# Minibinder designs against RlpA

The target was the probable endolytic peptidoglycan transglycosylase RlpA from Ignavibacteria.

Target sequence: MLTGFSVENPKAKTDESSLKTKPAKDVKNAELVRKYSSILEFTLFKEAKVTWYGPGFHGRKSASGAIYDQEKLTCAHRSLPFGTLLRVTNKSNGKSVIVKVTDRGPVGRSLELDLSKAAARELDMLYAGVARVTIEKVKVNGFNTPILTVF

Starting binder sequence: QMSLAEELEERADALAEAADDVEIIDYLRDFIQFLRVIAENSPSEEEADRIERIRERLEDYLEYVRERQ

This is the structural model for those sequences.
């Protein structure tokens, strides 16, 4: 992986701006990257408020049968299929996280997702407890191995 | 023939080789998060470890590139 990088400190050299373009000197590599830049596609699902599970749920069996692990990137949703991948973006700070739907809820209609603790930490929303977010469905392209069916 | 970890590594390598493009940096961030989700859900400890190593290399590279901006 790193062999194609210019991980040498090209900025430390004199003509750093022209030097930092040398790792991408192959025009075919640039074309290949454009092809793979759509590996993850995002489509708007909803703008909404979300919360996180809170303490005391770690180790419990979720509706999908998975054990809720507060350190994994997961969420609850009332109806989306288990295994659905979502990108959740906190509108107040622009931070985002990708989560897998593994559970049902929240019960109240004012909230769209219950996030795992780890997901809420990625959004910097643990203290606030609630965040207004953009929620996007994640489509995964270009893999022979079925990724979503494994979940 | 290719394992999931091998497919993910191939895509990771391609993305990293073009990370001097600002738009690719945003995709790299999303892909790193996706790798975390995949590793967390792999039934194979060996595969999860391979995917986690890919994620860590990309994360290190992303931080290196972002520090130069």
């Amino acid at each position: 992986m790193l062999t194609g990088f210019s991980v040498e400190n090209p900025k430390a050299k004199t003509d750093e701006s022209s030097l930092k373009t040398k790792p991408a000197k192959d025009v075919k590599n640039a074309e290949l990257v454009r092809k793979y830049s759509s590996i993850l596609e995002f489509t708007l699902f909803k703008e909404a408020k979300v919360t996180w599970y809170g303490p005391g749920f770690h180790g419990r069996k979720s509706a999908s049968g998975a054990i809720y692990d507060q350190e994994k990137l997961t969420c609850a949703h009332r109806s989306l299929p288990f295994g659905t991948l979502l990108r959740v973006t906190n509108k107040s700070n622009g931070k985002s996280v990708i989560v897998k739907v593994t559970d049902r809820g929240p019960v109240g209609r004012s909230l769209e997702l219950d996030l795992s603790k780890a997901a809420a930490r990625e959004l910097d929303m643990l203290y606030a407890g609630v965040a207004r977010v953009t929620i996007e469905k994640v489509k995964v392209n270009g893999f022979n191995t079925p990724i979503l069916t494994v979940f | 023939q290719m394992s999931l970890a091998e497919e993910l590594e191939e895509r990771a390598d391609a993305l990293a080789e073009a990370a001097d493009d600002v738009e690719i940096i945003d995709y790299l961030r999303d892909f790193i998060q996706f790798l975390r989700v995949i590793a967390e859900n792999s039934p194979s400890e060996e595969e999860a470890d391979r995917i986690e190593r890919i994620r860590e290399r990309l994360e290190d590279y992303l931080e290196y590139v972002r520090e130069r901006q």

All structures and binding outcomes here were predicted by computation, not measured.

## L8M/Y27F/E40T/L58P

In the starting binder, Leu8 touched target Phe143, Tyr27 touched target Ser37, and Leu58 grazed target Phe5. Binder Glu40 hydrogen-bonded with target Lys72 and Leu73. These edits were predicted to destabilize the complex greatly and were dropped. No reliable binding mode emerged. Proline may have disrupted helix 3, but no single edit could be blamed.

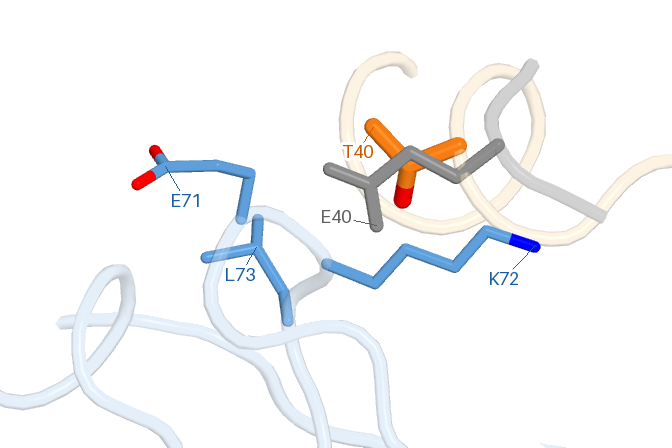
E40T near target Glu71, Lys72 and Leu73, with the old side chain gray, the new one orange and target residues blue. The close-ups each come from a single predicted structure, whose polar contacts are dashed; the text goes by what most predictions agree on, which may be fewer bonds.

## R11Y/Q33E/I38W/E40H

Binder Arg11 lay against target Tyr36, Ile39 and Phe143, and binder Gln33 hydrogen-bonded to the target backbone at Ser96 and Ile98. Binder Ile38 and Glu40 met target Phe151 and Lys72, respectively. Severe destabilization was predicted, so the starting design stayed. The binder's placement was too uncertain to assign contacts, leaving the cause open.

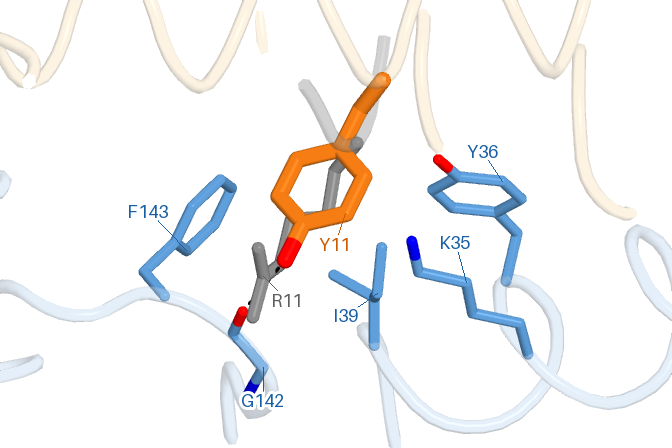
R11Y with target Lys35, Tyr36, Ile39, Gly142 and Phe143.

## D30S/E59S

Binder Asp30, in helix 2, touched target Phe42 and formed a salt bridge with target Arg87. Binder Glu59, in helix 3, had no lasting target contact. The pair was predicted to stabilize the complex and became the running best. Binder Ser30 hydrogen-bonded to target Arg87, and binder Tyr27 reached target Phe42. A small neutral residue may have been easier to bury than a carboxylate, although neither edit was tested alone.

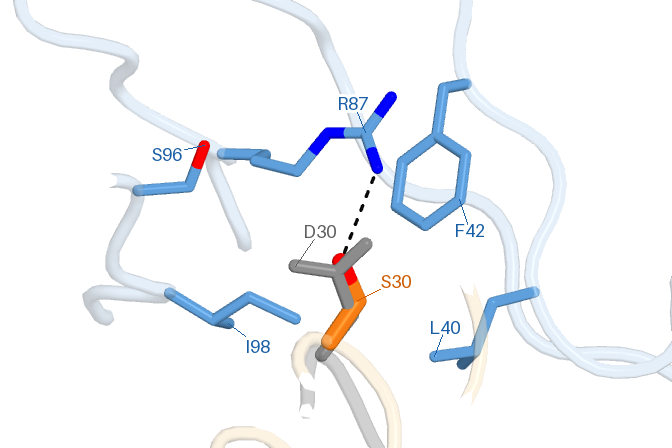
D30S among target Leu40, Phe42, Arg87, Ser96 and Ile98.

## A14E/Q33I

Binder Ala14 rested on target Tyr36, while binder Gln33 touched target Val97 and Ile98 and hydrogen-bonded to target Glu122. This design was predicted to destabilize the complex and was set aside. Binder Glu14 gained a salt bridge to target Lys35, but binder Arg11 now sat near that same positive charge. Binder Ile33 kept the packing without the hydrogen bond. In this setting, the losses apparently outweighed the new charge pair.

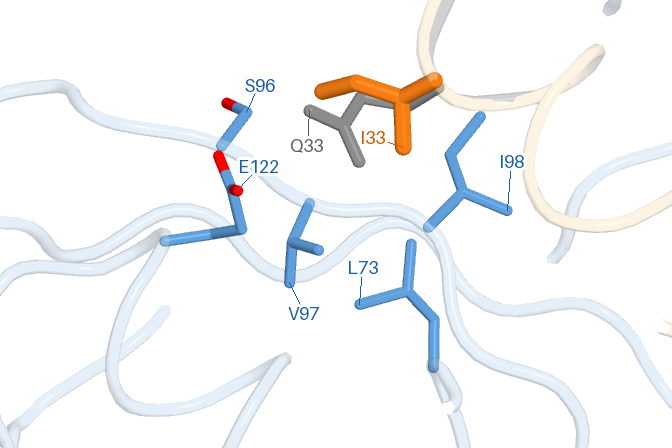
Q33I with target Leu73, Ser96, Val97, Ile98 and Glu122.

## R11S/I38T/E40D/N41I

Binder Arg11 hydrogen-bonded to the backbone of target Gly142, and binder Ile38 packed against target Ile147, Val150 and Phe151. Binder Glu40 and Asn41 hydrogen-bonded to target Leu73 and Lys100, respectively. The prediction was a less stable complex, leaving the running best unchanged. Binder Ser11 retained only target Tyr36, and binder Thr38 lost steady contact. Binder Asp40 paired with target Lys72 and binder Ile41 met target Leu148, but these gains probably could not repay the lost packing and hydrogen bonds.

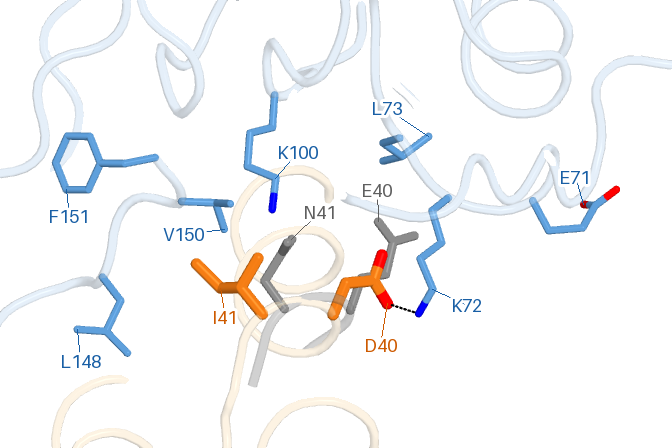
N41I and E40D near target Lys72, Leu73, Lys100, Leu148 and Phe151.

## A14E/Q33I/V37F/E40A

The earlier A14E/Q33I pair was joined by two edits in helix 2. Binder Val37 had touched target Leu73, Ile98 and Phe151, and binder Glu40 had engaged target Lys72 and Leu73. Together they were predicted to stabilize the complex, and all were carried forward.

The binder shifted, and its Phe37 kept valine's partners while reaching target Leu85, Val99 and Lys100. Binder Ala40 rested on target Leu73. Since A14E/Q33I alone had fared worse, V37F, E40A or both made the difference. The ring plausibly filled a largely hydrophobic pocket better than valine had.

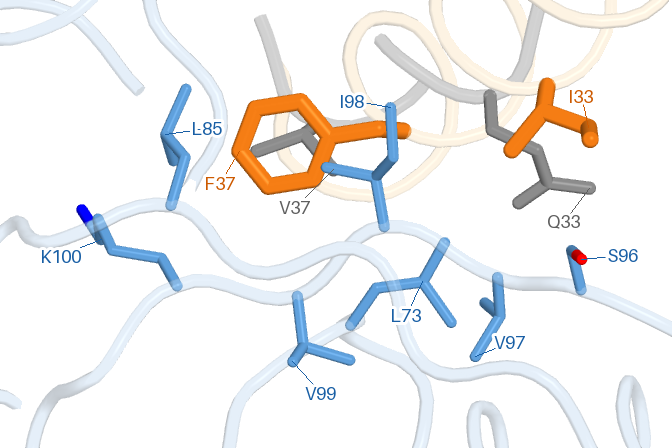
V37F and Q33I against target Leu73, Leu85 and Ser96 through Lys100.

## Y27L

Binder Tyr27, in helix 2, lay against target Tyr36 and Ser37. Leucine left the predicted stability essentially unchanged and was not adopted. It touched target Val33 and Tyr36 instead, suggesting that this helical surface accepted aliphatic packing about as well as a ring.

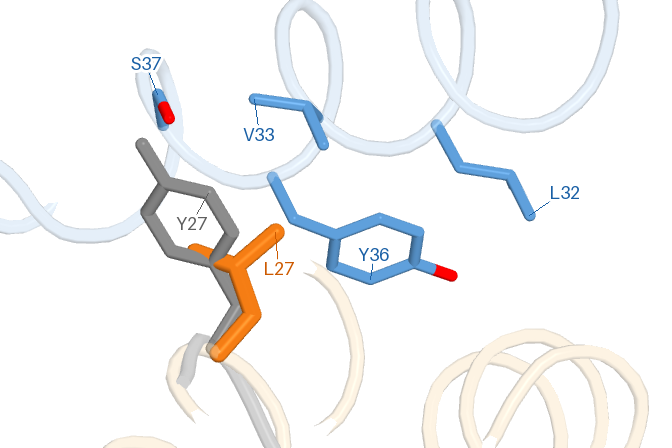
Y27L beside target Leu32, Val33, Tyr36 and Ser37.

## S3P/R11W/L15D/A18N

Binder Arg11 and Leu15, in helix 1, both leaned on target Tyr36. Binder Ala18 grazed target Asn29 and Leu32, and binder Ser3 had no steady partner. The set was predicted to destabilize the complex and was discarded. The binder moved, its Trp11 only brushed target Asn29, and the other new residues made no lasting contact. Losing the packing around target Tyr36 probably loosened helix 1.

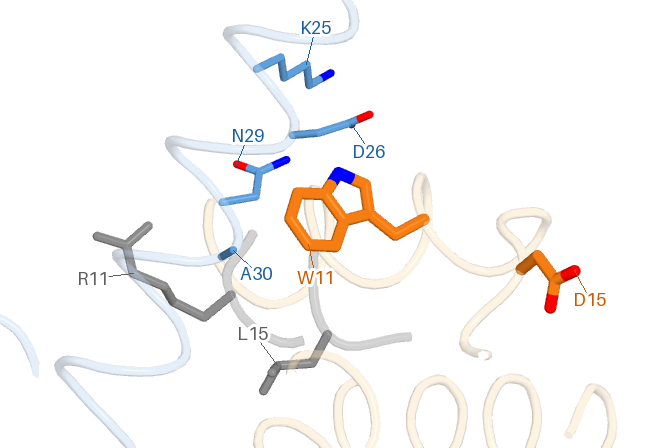
R11W and L15D near target Lys25, Asp26, Asn29 and Ala30, with the old binder overlaid on the new pose.

## E7R/Y27I/R36E/S42P

Binder Glu7 hydrogen-bonded to target Asn144, and binder Arg36 formed a salt bridge with target Glu122. Binder Tyr27 touched target Tyr36 and Ser37, and binder Ser42 touched target Phe151. Strong destabilization was predicted, and the running best stood. Binder Arg7 lost the hydrogen bonds, and binder Glu36 faced target Glu122 with a like charge, both likely costs. Binder Ile27 packed much as leucine had, while binder Pro42 only grazed target Lys72.

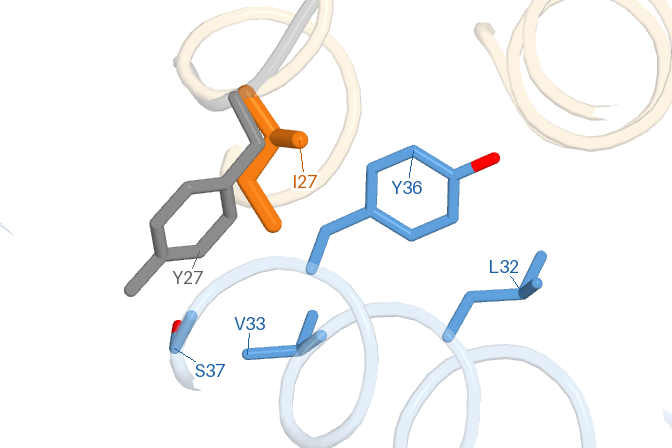
Y27I beside target Leu32, Val33, Tyr36 and Ser37.

## F31L

Binder Phe31, in helix 2, made only glancing contact with target Leu40. Leucine here was predicted to destabilize the complex and was not kept. It grazed the same residue, though the binder shifted. The contacts did not explain the loss; the ring may have supported the binder's own fold.

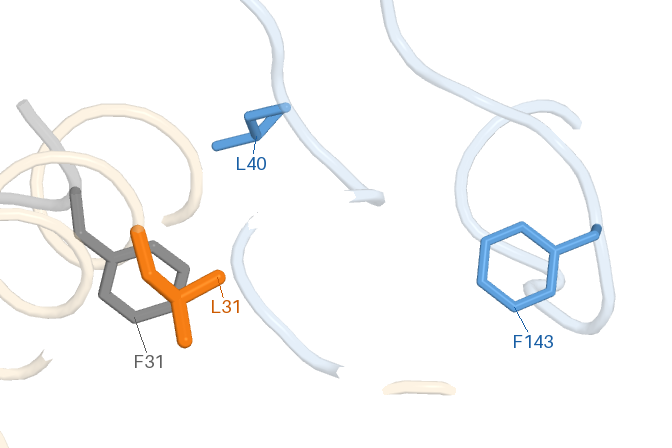
F31L near target Leu40 and Phe143.

## V22P

Binder Val22, at the start of helix 2, had no steady target contact. The edit was predicted to stabilize the complex, giving a new running best. Proline made no contact either, but binder Arg11 no longer sat close to target Lys35. Proline often suits the first turn of a helix, so it may have helped by holding the binder's shape.

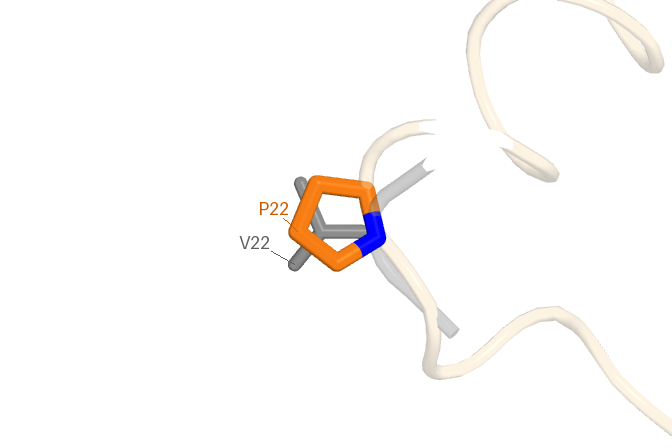
V22P, with no target residue close enough to draw.

## E23W/F37M

Binder Glu23 touched target Val33, and binder Phe37 occupied the pocket around target Leu73, Leu85 and Ile98. The pair was predicted to destabilize the complex and was left behind. Binder Trp23 added contact with target Ser37, but binder Met37 fell short of target Val99 and Lys100. A less completely filled pocket was the likelier cause.

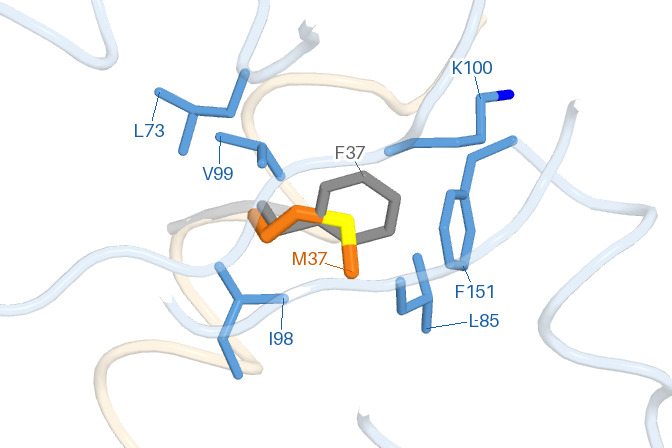
F37M among target Leu73, Leu85, Ile98, Val99, Lys100 and Phe151.

## R36Y/A40G

Binder Arg36 paired with target Glu122, and binder Ala40 sat on target Leu73. The modelled complex was greatly destabilized, and neither edit was retained. Binder Tyr36 touched target Leu73 and Val97 and hydrogen-bonded to target Glu122, but offered no positive charge. Binder Gly40 traded its packing for a backbone hydrogen bond to target Lys72. The missing salt bridge, glycine's weak helix propensity or both may have been responsible.

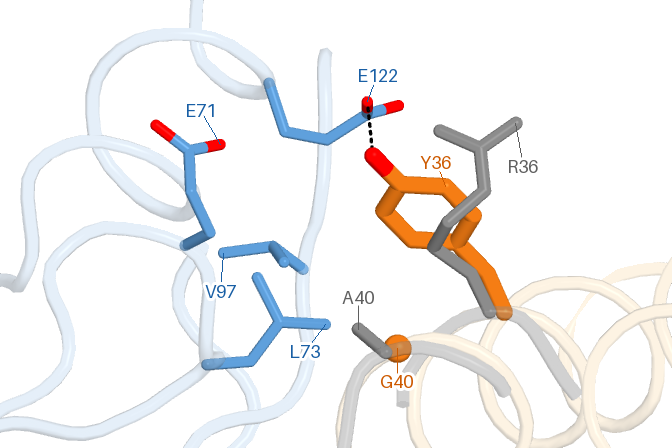
R36Y and A40G with target Glu71, Leu73, Val97 and Glu122.

## E23D/L28I/F31L/F34M

Binder Phe34 nestled among target Leu40, Ile98, Val140, Phe143 and Ile147. Binder Glu23 touched target Val33, binder Phe31 grazed target Leu40, and binder Leu28 had no steady partner. This design was predicted to destabilize the complex sharply and was dropped. The binder shifted, its Met34 kept only target Leu40 and Ile98, and its Asp23 scarcely reached target Val33. Thinner hydrophobic packing probably added to the cost already seen with F31L.

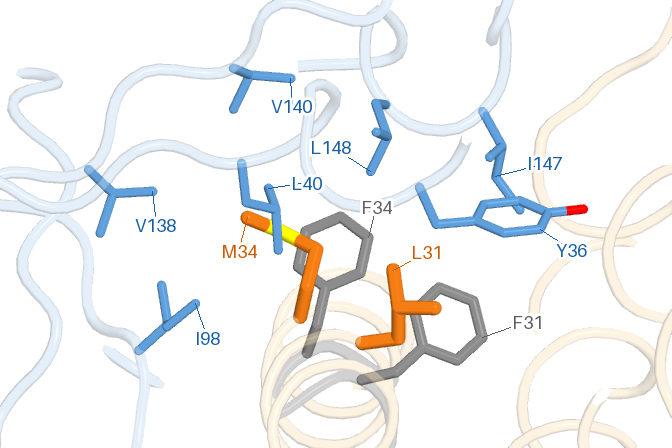
F34M and F31L near target Tyr36, Leu40, Ile98, Val140 and Ile147.

## E7T/A18L/E23N/S42K

Binder Glu7 hydrogen-bonded to target Asn144, and binder Glu23 touched target Val33. Binder Ala18 grazed target Asn29 and Leu32, as binder Ser42 did target Phe151. A large destabilization was predicted, so the running best remained. In a shifted pose, binder Leu18 packed more extensively, but binder Thr7 lost the hydrogen bonds and binder Asn23 lost contact. The salt bridge from binder Glu14 to target Lys35 also disappeared. Helix 1 had probably lost its polar anchoring.

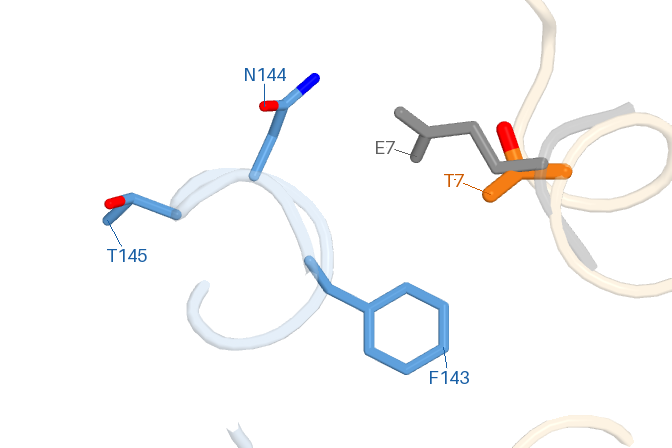
E7T beside target Phe143, Asn144 and Thr145.

## F34V

Binder Phe34 bridged target Leu40 and Ile98 on one hand and Val140, Phe143 and Ile147 on the other. Valine was predicted to destabilize the complex greatly and was rejected. It reached only target Leu40. This lone edit suggested that the site needed a large hydrophobic side chain, consistent with the reduced packing of methionine.

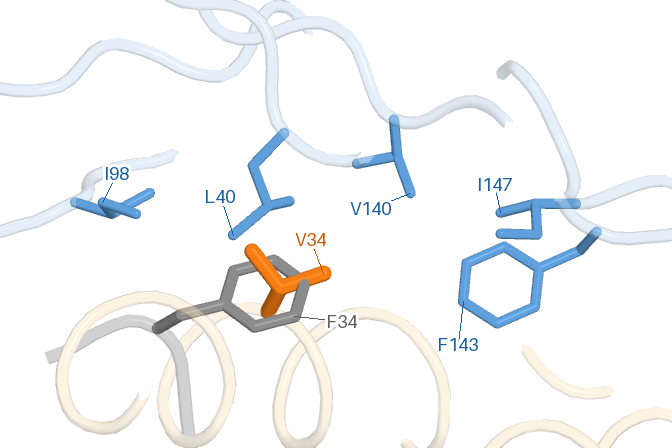
F34V among target Leu40, Ile98, Val140, Phe143 and Ile147.

## D21S/Y27L/S30R/F31W

Binder Ser30 hydrogen-bonded to target Arg87, and binder Tyr27 touched target Tyr36 and Ser37. Binder Asp21 and Phe31 grazed target Asn29 and Leu40, respectively. The combination was predicted to destabilize the complex and was not adopted. Binder Ser21 hydrogen-bonded to target Asn29, and binder Trp31 packed on target Ile39, Leu40 and Phe143. However, binder Arg30 brought a positive charge next to target Arg87. That repulsion was a plausible cause, since Y27L alone had been neutral earlier.

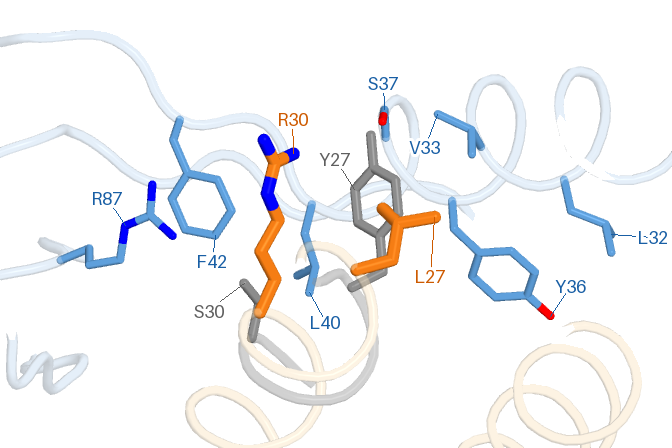
Y27L and S30R with target Val33, Tyr36, Ser37, Phe42 and Arg87.

## A14E/V22P/D30S/Q33I/V37F/E40A/E59S

The best design overall combined these edits. It was predicted to form a far more stable complex than the start, with a confidently modelled interface.

Final binder sequence: QMSLAEELEERADELAEAADDPEIIDYLRSFIIFLRFIAANSPSEEEADRIERIRERLSDYLEYVRERQ

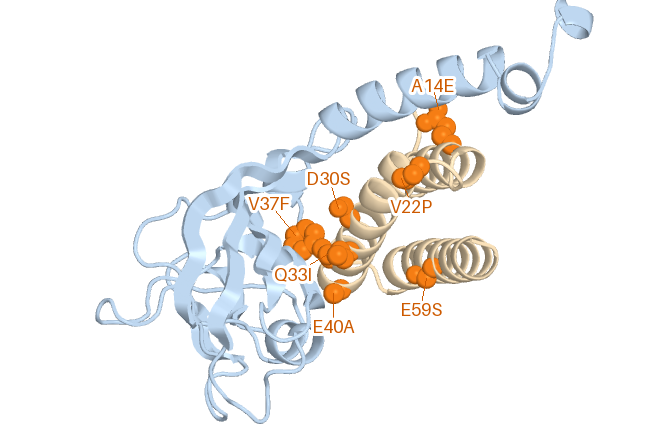
The final complex, with the target pale blue, the binder pale orange and side chains differing from the start as orange spheres.

## What the predictions favored

The predictions favored large hydrophobic rings on helix 2. Binder Phe34, between target Leu40, Ile98 and Phe143, had the clearest support. Binder Phe37 filled the neighboring pocket at target Leu73, Leu85 and Val99, flanked by binder Ile33, Ile38 and Ala40. Binder Phe31 was preferred over leucine, while position 27 accepted tyrosine or leucine.

Around this core, the favored designs matched the target's polar groups, though the evidence came from combined edits. Binder Arg36 paired with target Glu122, and binder Ser30 hydrogen-bonded to target Arg87. On helix 1, binder Glu7 engaged target Asn144, and binder Arg11 held the target loop at Gly142 and Phe143. Proline was favored at the start of helix 2.

The predictions argued against shrinking the binder's phenylalanines, replacing its Glu7, Arg11 or Arg36, and placing like charges beside target Glu122 or Arg87.